Target, a bacterial conjugal transfer protein: MFNDWFVLLKKLSKNNYSTKDIICPECGQKNIECIFVGNSTTHIGYLPIWCRSCNKGIQISRVEIPKKVNMIEFGDLEAIKNMIPSFEHIVPK

Starting binder, a nanobody (VHH): QVQLVESGGGLVQAGGSLRLSCAASGSDILFFPMGWYRQAPGKQREVVATSLSLGRTNYADSVKGRFTISRDNDKNTVDLQMNNLKPEDTADYYCRARIDISGAPDLDYWGQGTQVTVSS

Computed backbone of the complex, before any changes:
């Protein structure tokens, strides 16, 4: 299952991180969400990716944030809390 | 699991060039920070060059302008082009991939290394 999330990441990166029509590798629903969180000056941060239906996902840290995508600032705690739920993190076995 | 295999090392005269290649298997390197490190005899391992997922690069001052790191996400490789080599570049060169996944131990992968010897 974890490797399926990397395949999903590759799909997202090819389409400017649009989650439209992206299928969750855990439950099969089209309910994937993601948003970069980071520093808008350095464009370094982290990327949570999760499914709204099954509440499972991954979070990749120390990633470079593309210029063309929306991101949340590290210090915007209210936006982080409102947009990113607590989800079960799928990890490498 | 990610596995990294370096190649391209060898003996070269000062002023010459070598191209090291790191082939990754087990996962795509597209999302990993990648790097080349080196360790000369009796010294600590040091960073030579790094490449972030979108191609942002950093170089040690001692190699800047002479070495170029490049990624090929289709071939799943990261290469180090080394030009104008000097005897002080003599070292074992290692490829590294590191990714931080929340909820897991740090995923930190190293290759076995490839030896570069630069003769006077």
């Amino acid at each position: 299952m974890f490797n399926d999330w990397f395949v999903l990441l590759k799909k997202l990166s090819k389409n400017n991180y649009s989650t439209k029509d992206i299928i969750c590798p855990e439950c099969g629903q089209k309910n994937i969400e993601c948003i970069f969180v980071g520093n808008s000056t350095t464009h370094i941060g982290y990327l949570p990716i999760w499914c709204r239906s099954c509440n499972k996902g991954i979070q990749i840290s120390r990633v470079e944030i593309p210029k063309k995508v929306n991101m949340i600032e590290f210090g915007d705690l209210e936006a982080i809390k409102n947009m990113i739920p607590s989800f079960e993190h799928i990890v490498p076995k | 699991q990610v596995q990294l295999v370096e190649s391209g090392g060898g003996l070269v005269q000062a002023g010459g060039s070598l191209r090291l290649s790191c082939a990754a298997s087990g996962s795509d390197i597209l999302f990993f920070p990648m790097g080349w490190y080196r360790q000369a005899p009796g010294k600590q391992r040091e960073v030579v060059a790094t490449s972030l997922s979108l191609g942002r690069t950093n170089y040690a001052d001692s190699v800047k302008g002479r070495f170029t790191i490049s990624r090929d996400n289709d071939k799943n490789t990261v290469d180090l082009q080394m030009n104008n080599l000097k005897p002080e570049d003599t070292a074992d060169y290692y490829c590294r991939a590191r990714i931080d996944i929340s909820g897991a131990p740090d995923l930190d992968y190293w290759g076995q290394g490839t030896q570069v010897t630069v003769s006077s």

The site comprised helical target residues between F2 and K14, a strand from Q59 to R62, and loop residues including Y17, T42, I44, V63 to P66 and H89 to P92. Numbering is sequential along each chain and follows no antibody scheme. All structures and effects on binding were computed, and none was tested experimentally. Each design was made from, and compared with, the best so far, called the parent.

## Design 1

Replacing S with N at position 53, in the binder's CDR2, was predicted to be helpful. The starting nanobody had no reliable placement on the target, whereas N53 lay against target E64 and hydrogen-bonded to its backbone. The longer amide probably supplied an anchor that serine could not. This became the parent.

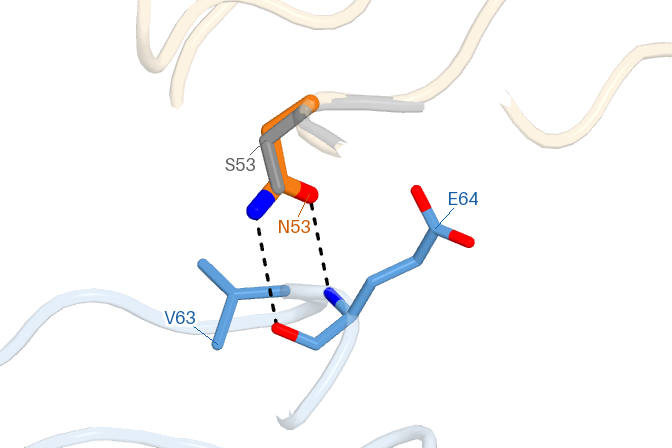
S to N at position 53 near target V63 and E64, with the old side chain gray, the new one orange and target residues blue. Dashes in these pictures mark polar contacts in a single prediction; the description keeps to bonds found in a majority of the models.

## Design 2

With I changed to S at position 29, in CDR1, the nanobody was less likely to bind, by the model. I29 had made no consistent target contact, yet the variant could not be placed reliably. The contacts did not explain the loss, and the parent was kept.

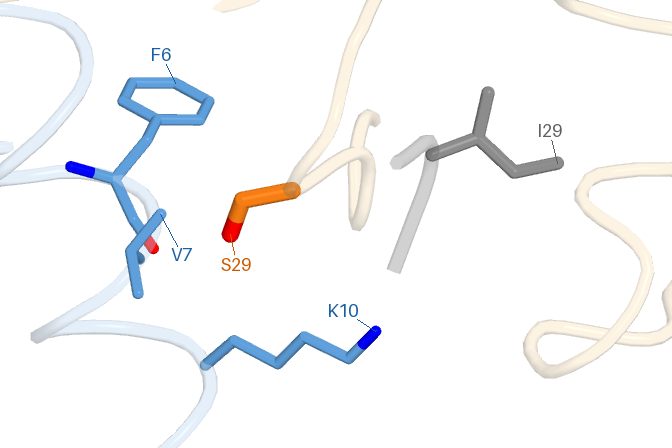
I to S at position 29, overlaid on the parent's pose, with target F6, V7 and K10.

## Design 3

L to N at position 30, in CDR1, was predicted to be harmless. L30 had rested against target K10, while the polar N30 found no lasting partner, suggesting that this contact contributed little. The parent was unchanged.

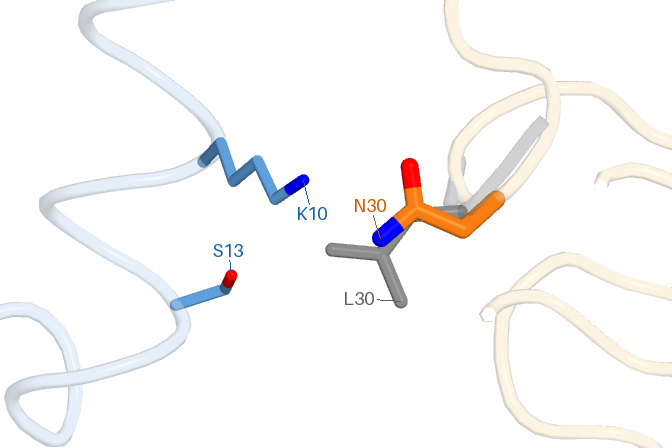
L to N at position 30, with target K10 and S13.

## Design 4

The CDR2 replacement L to H at position 54 was predicted to be tolerated, without gain. Histidine preserved leucine's packing on target E64 and P66 and its backbone hydrogen bond to E64, and added packing and a hydrogen bond with target Y17. Binder I101 meanwhile traded target I60 for P92. The replacement was not retained.

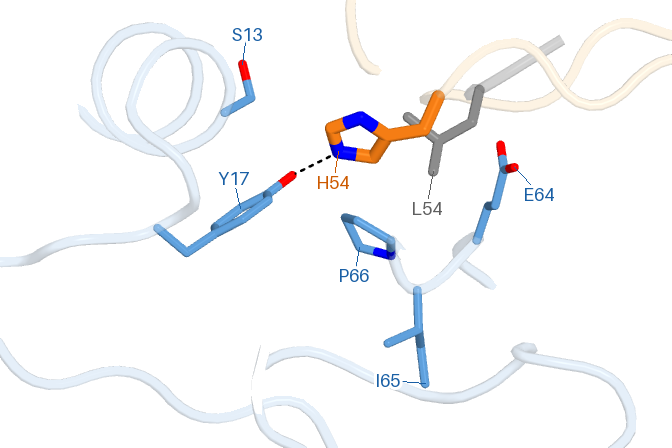
L to H at position 54, with target Y17, E64 and P66.

## Design 5

This design combined L to Y at position 54 with three CDR3 replacements: D to S at 100, I to K at 101 and S to N at 102. The set was predicted to be highly damaging. No reliable pose remained. In the parent, I101 had nestled against target F2, F6 and I60, flanked by binder residues pairing with the target strand. A charge in that hydrophobic patch may have been costly, but no replacement was isolated, and the set was dropped.

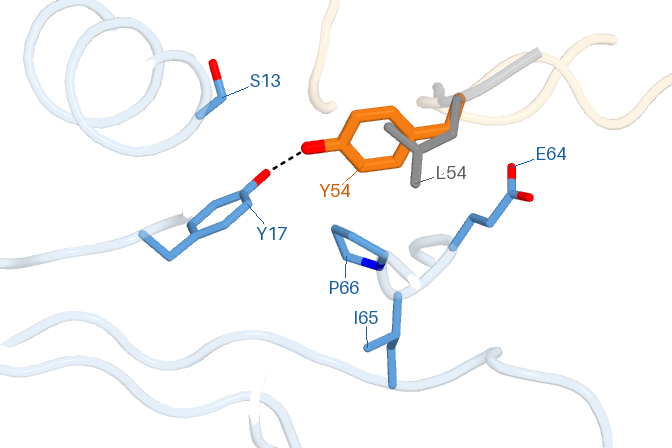
L to Y at position 54, with target Y17, E64 and P66.

## Design 6

L to S at position 52, L to G at 54, I to L at 101 and S to A at 102 were together predicted to be harmful. Again the model found no dependable arrangement. The CDR2 replacements removed leucines that had covered target E64 and P66, while those in CDR3 reshaped side chains facing target F2, F6 and Q59. Either group could have been responsible, and neither was kept.

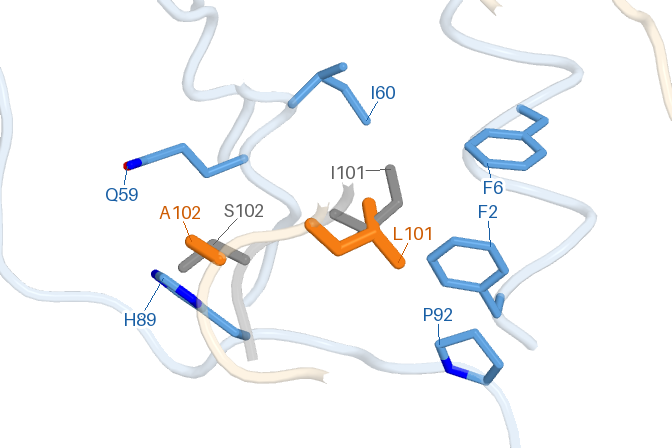
S to A at position 102 and I to L at 101, with target F2, F6, Q59 and I60.

## Design 7

Alone, D to S at position 100 was predicted to be advantageous. Both residues lay against target S61 and paired with it backbone to backbone, so a small, neutral side chain may simply have fitted better beside the strand. Binder I101 gained contact with target P92, and binder S102 exchanged a hydrogen bond to target H89 for one to Q59. S100 was carried forward.

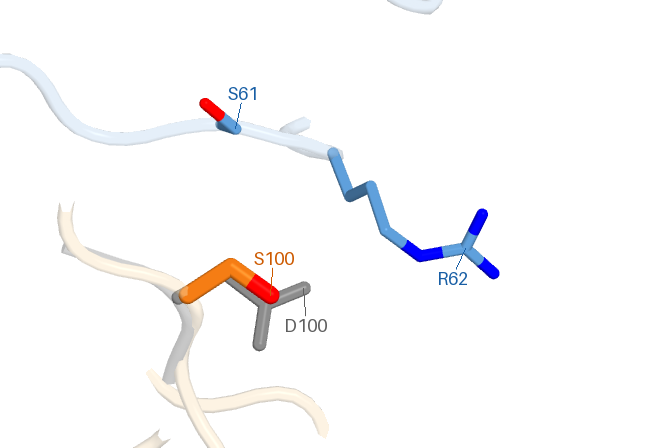
D to S at position 100, with target S61 and R62.

## Design 8

F to M at position 32, L to K at 54 and S to A at 100 were jointly predicted to be tolerated, with no advantage. M32 lost phenylalanine's contact with target F6, and K54 only grazed target E64, but A100 maintained the strand pairing. The pose shifted: binder D28 and L30 left target K10, L30 reached E64, and binder V2 met F6. Gains may have offset losses, and the parent stayed.

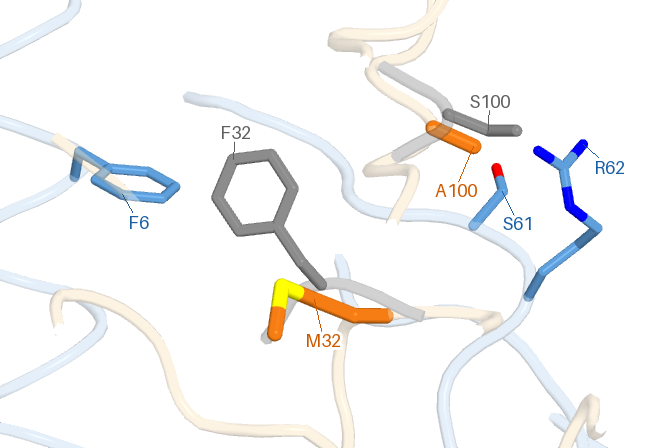
S to A at position 100 and F to M at 32, with target F6, S61 and R62.

## Design 9

After P to I at position 33, in CDR1, the nanobody was much more likely to bind, by the model. Both side chains merely brushed target R62, so direct contact did not explain the gain. Elsewhere, binder S100 formed a hydrogen bond and binder D106 a salt bridge with R62, while binder R56 settled against target E64. Removing proline's backbone constraint may have let the loops seat better. This became the parent.

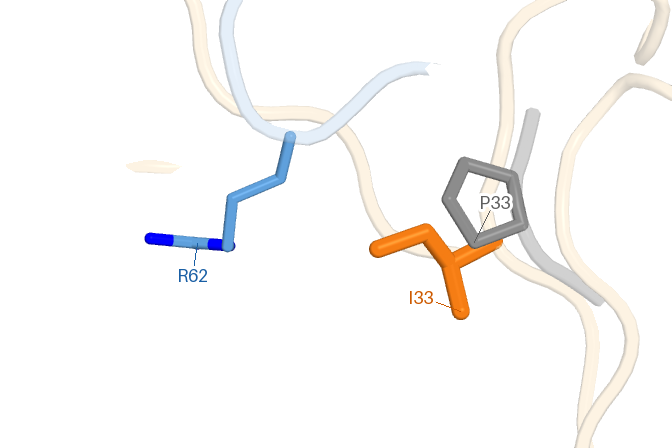
P to I at position 33, with target R62.

## Design 10

I to S at position 29, repeated in this parent, was predicted to be very harmful. Unlike isoleucine, serine touched target F6, but binder L30 lost target K10, and binder F31 lost L9 and S13. New contacts elsewhere, including binder F32 with target V63, apparently did not compensate for the disturbance of CDR1. The replacement was discarded.

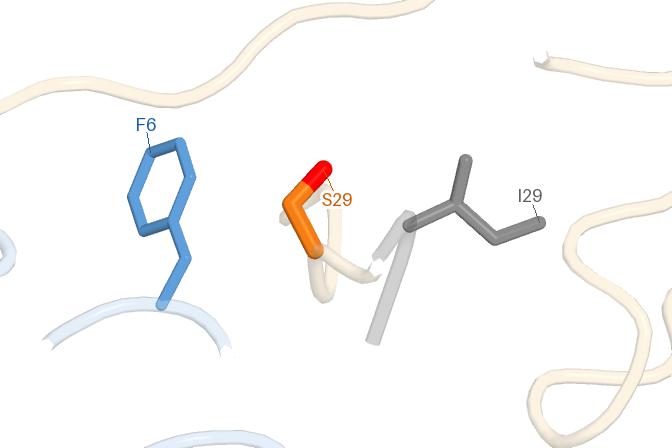
I to S at position 29, with the parent overlaid on the new pose beside target F6.

## Design 11

The combination of L to M at position 52, L to V at 54, I to V at 99 and S to A at 102 was predicted to be helpful. Flexible M52 extended leucine's contact with target E64 to the nonpolar I44 and V63. V54 and A102 preserved their predecessors' packing and backbone bonds. The smaller V99 kept target F6 but released I60, which binder F31 now reached, and binder R56 lost its salt bridge to E64. Better hydrophobic fit was a plausible cause, though individual contributions were unresolved. All were carried forward.

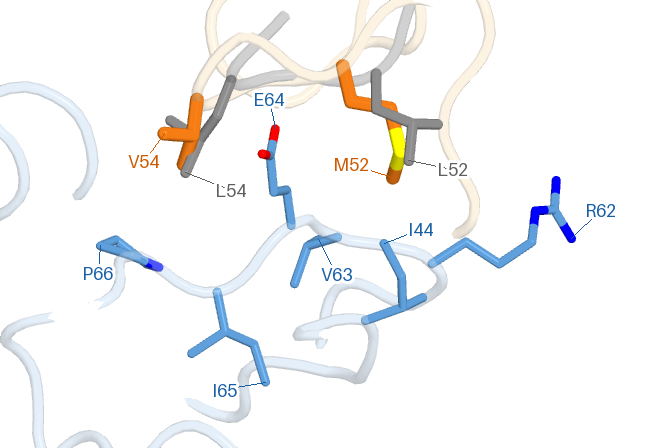
L to V at position 54 and L to M at 52, with target I44, V63, E64 and P66.

## Design 12

I to S at position 29, accompanied by F to P at 32 and R to E at 98, was predicted to be advantageous. S29 lay against target F6 and V7 and hydrogen-bonded to the F6 backbone. P32 contacted target V63, and binder F31 took up the F6 contact that F32 had made. In CDR3, E98 replaced a like-charge approach to target R62 with a salt bridge.

Because S29 alone had twice been unfavorable in the model, any benefit from it probably depended on the surrounding replacements. The whole set entered the parent.

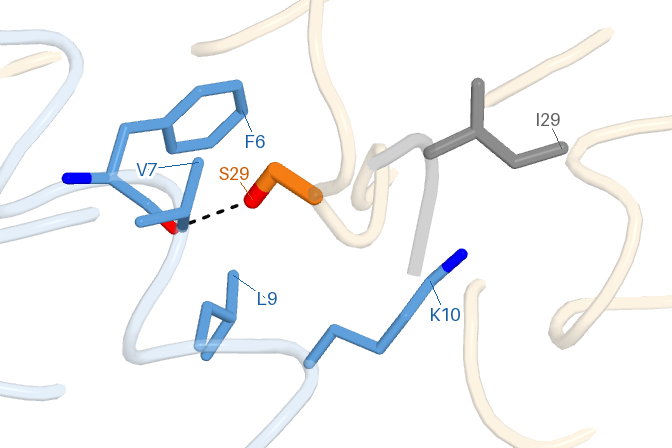
I to S at position 29, with the parent overlaid on the new pose beside target F6, V7, L9 and K10.

## Design 13

S to I at position 29, I to P at 33, V to G at 54 and E to R at 98 together made binding far less likely, by the model. I29 still touched target F6 but lost the hydrogen bond and the V7 contact. P33 had little of isoleucine's contact with target R62, and R98 forfeited the salt bridge to it. G54 kept its backbone bond to target E64 but no longer packed there or on P66. The losses could not be apportioned, and the parent stood.

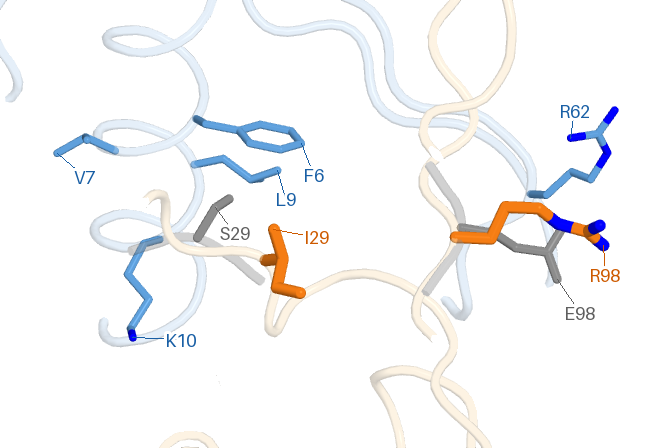
S to I at position 29 and E to R at 98, with target F6, V7 and R62.

## Design 14

F to G at position 31, in CDR1, was predicted to be severely damaging. Contact with target F6 vanished with the ring. Binder S27 and S29 also lost their hydrogen bonds to target N3 and F6, suggesting that phenylalanine had helped hold the loop against the helix. F31 was kept.

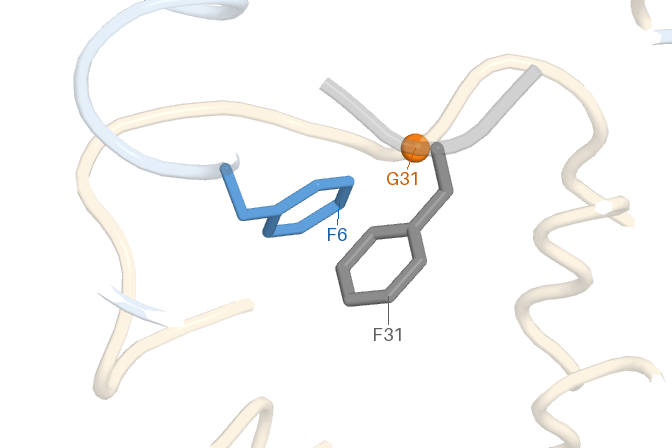
F to G at position 31, with target F6.

## Design 15

Binding was much less likely, by the model, with N to K at position 53. Asparagine had hydrogen-bonded to the backbone of target E64, whereas lysine gave no credible pose. Although opposite in charge to E64, it was probably too long to reproduce that bond. N53 remained.

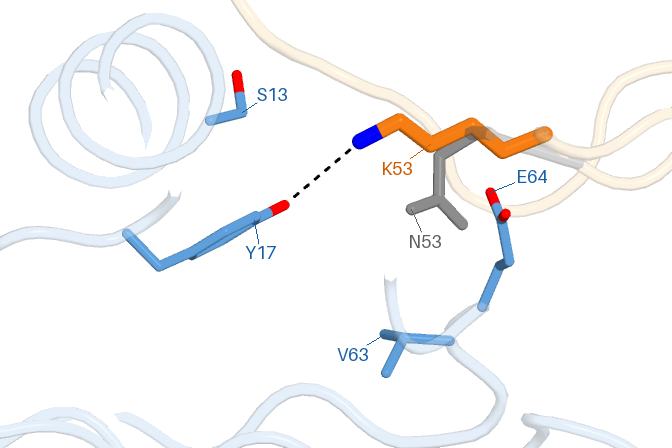
N to K at position 53, with target V63 and E64.

## Design 16

Reverting V to I at position 99, in CDR3, was predicted to be harmful. Both residues contacted target F6 and I60 in this background. However, binder S29, F31 and I101 lost contact with target V7, F6 and P92, respectively, although binder D106 gained a salt bridge to R62. The extra carbon may have crowded the shared hydrophobic patch, and valine was retained.

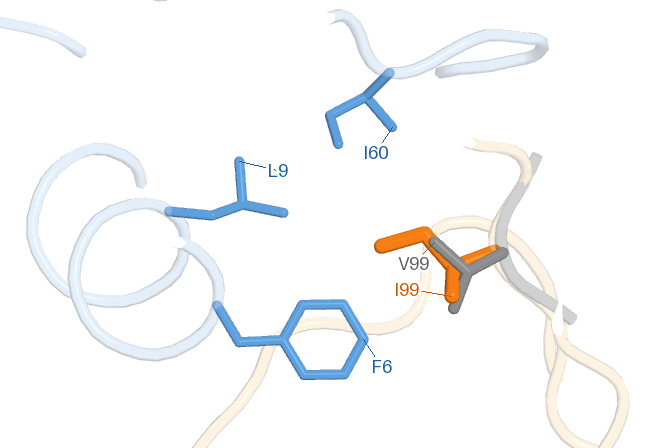
V to I at position 99, with target F6, L9 and I60.

## Design 17

R to K at position 56, in CDR2, was predicted to be harmless. Lysine kept the hydrogen bond to the backbone of target T42, and its own backbone still bonded to E64. Arginine's packing on target I44 and E64 disappeared, and so seemed dispensable. With no gain, the parent was kept.

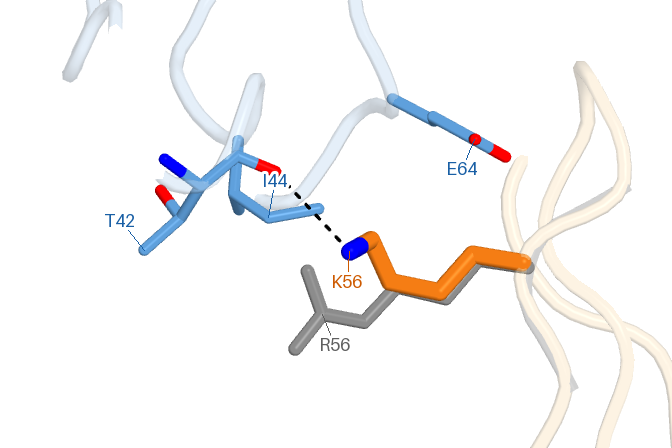
R to K at position 56, with target T42, I44 and E64.

## Design 18

S to F at position 29, G to W at 55, A to N at 104 and L to I at 107 were collectively predicted to be very damaging. The complex could no longer be modelled with confidence. Large rings replaced S29 and G55, which had hydrogen-bonded to target F6 and E64, making clashes plausible. Binder A104 had also touched target V91, and L107 had touched F2 and P92, so the cause remained uncertain. The set was dropped.

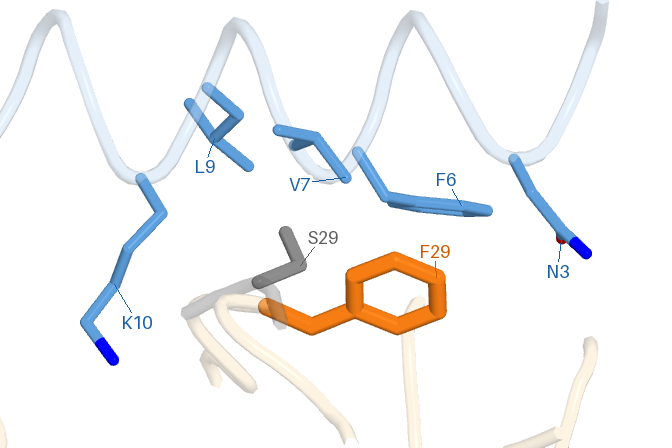
S to F at position 29, with target F6, V7 and K10.

## Final design and target preferences

Design 12 was the best overall, with a confidently modelled interface and far better predicted binding than the start. It carried the new residues S29, P32, I33, M52, N53, V54, E98, V99, S100 and A102.

Final sequence: QVQLVESGGGLVQAGGSLRLSCAASGSDSLFPIMGWYRQAPGKQREVVATSMNVGRTNYADSVKGRFTISRDNDKNTVDLQMNNLKPEDTADYYCRAEVSIAGAPDLDYWGQGTQVTVSS

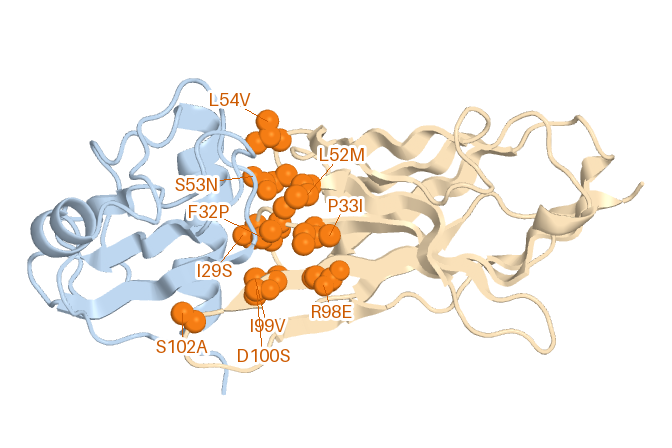
The final complex, with the target pale blue, the binder pale orange and side chains that differ from the start as orange spheres.

The predictions favored hydrophobic cover for target F2, F6, I60 and P92, supplied by an aromatic ring at binder position 31, a compact valine at 99, and I101 and L107. Along the target strand, they favored small, neutral residues at 100 and 102, whose backbones paired with S61 and Q59. Near target R62, they preferred isoleucine to proline at 33 and, as part of a combination, an acidic residue at 98.

Around target E64, the favored binder offered a short amide at 53, nonpolar side chains at 52 and 54, and backbone hydrogen bonds from 54 to 56. Positions 30, 54 and 56 tolerated some variation, while serine at 29 was favored only alongside P32 and E98.

The predictions argued against glycine at 31, lysine at 53, isoleucine at 99 in the final setting, and aspartate at 100. A charge at 101 and large rings at 29 and 55 also appeared worth avoiding, though they were examined only in combinations.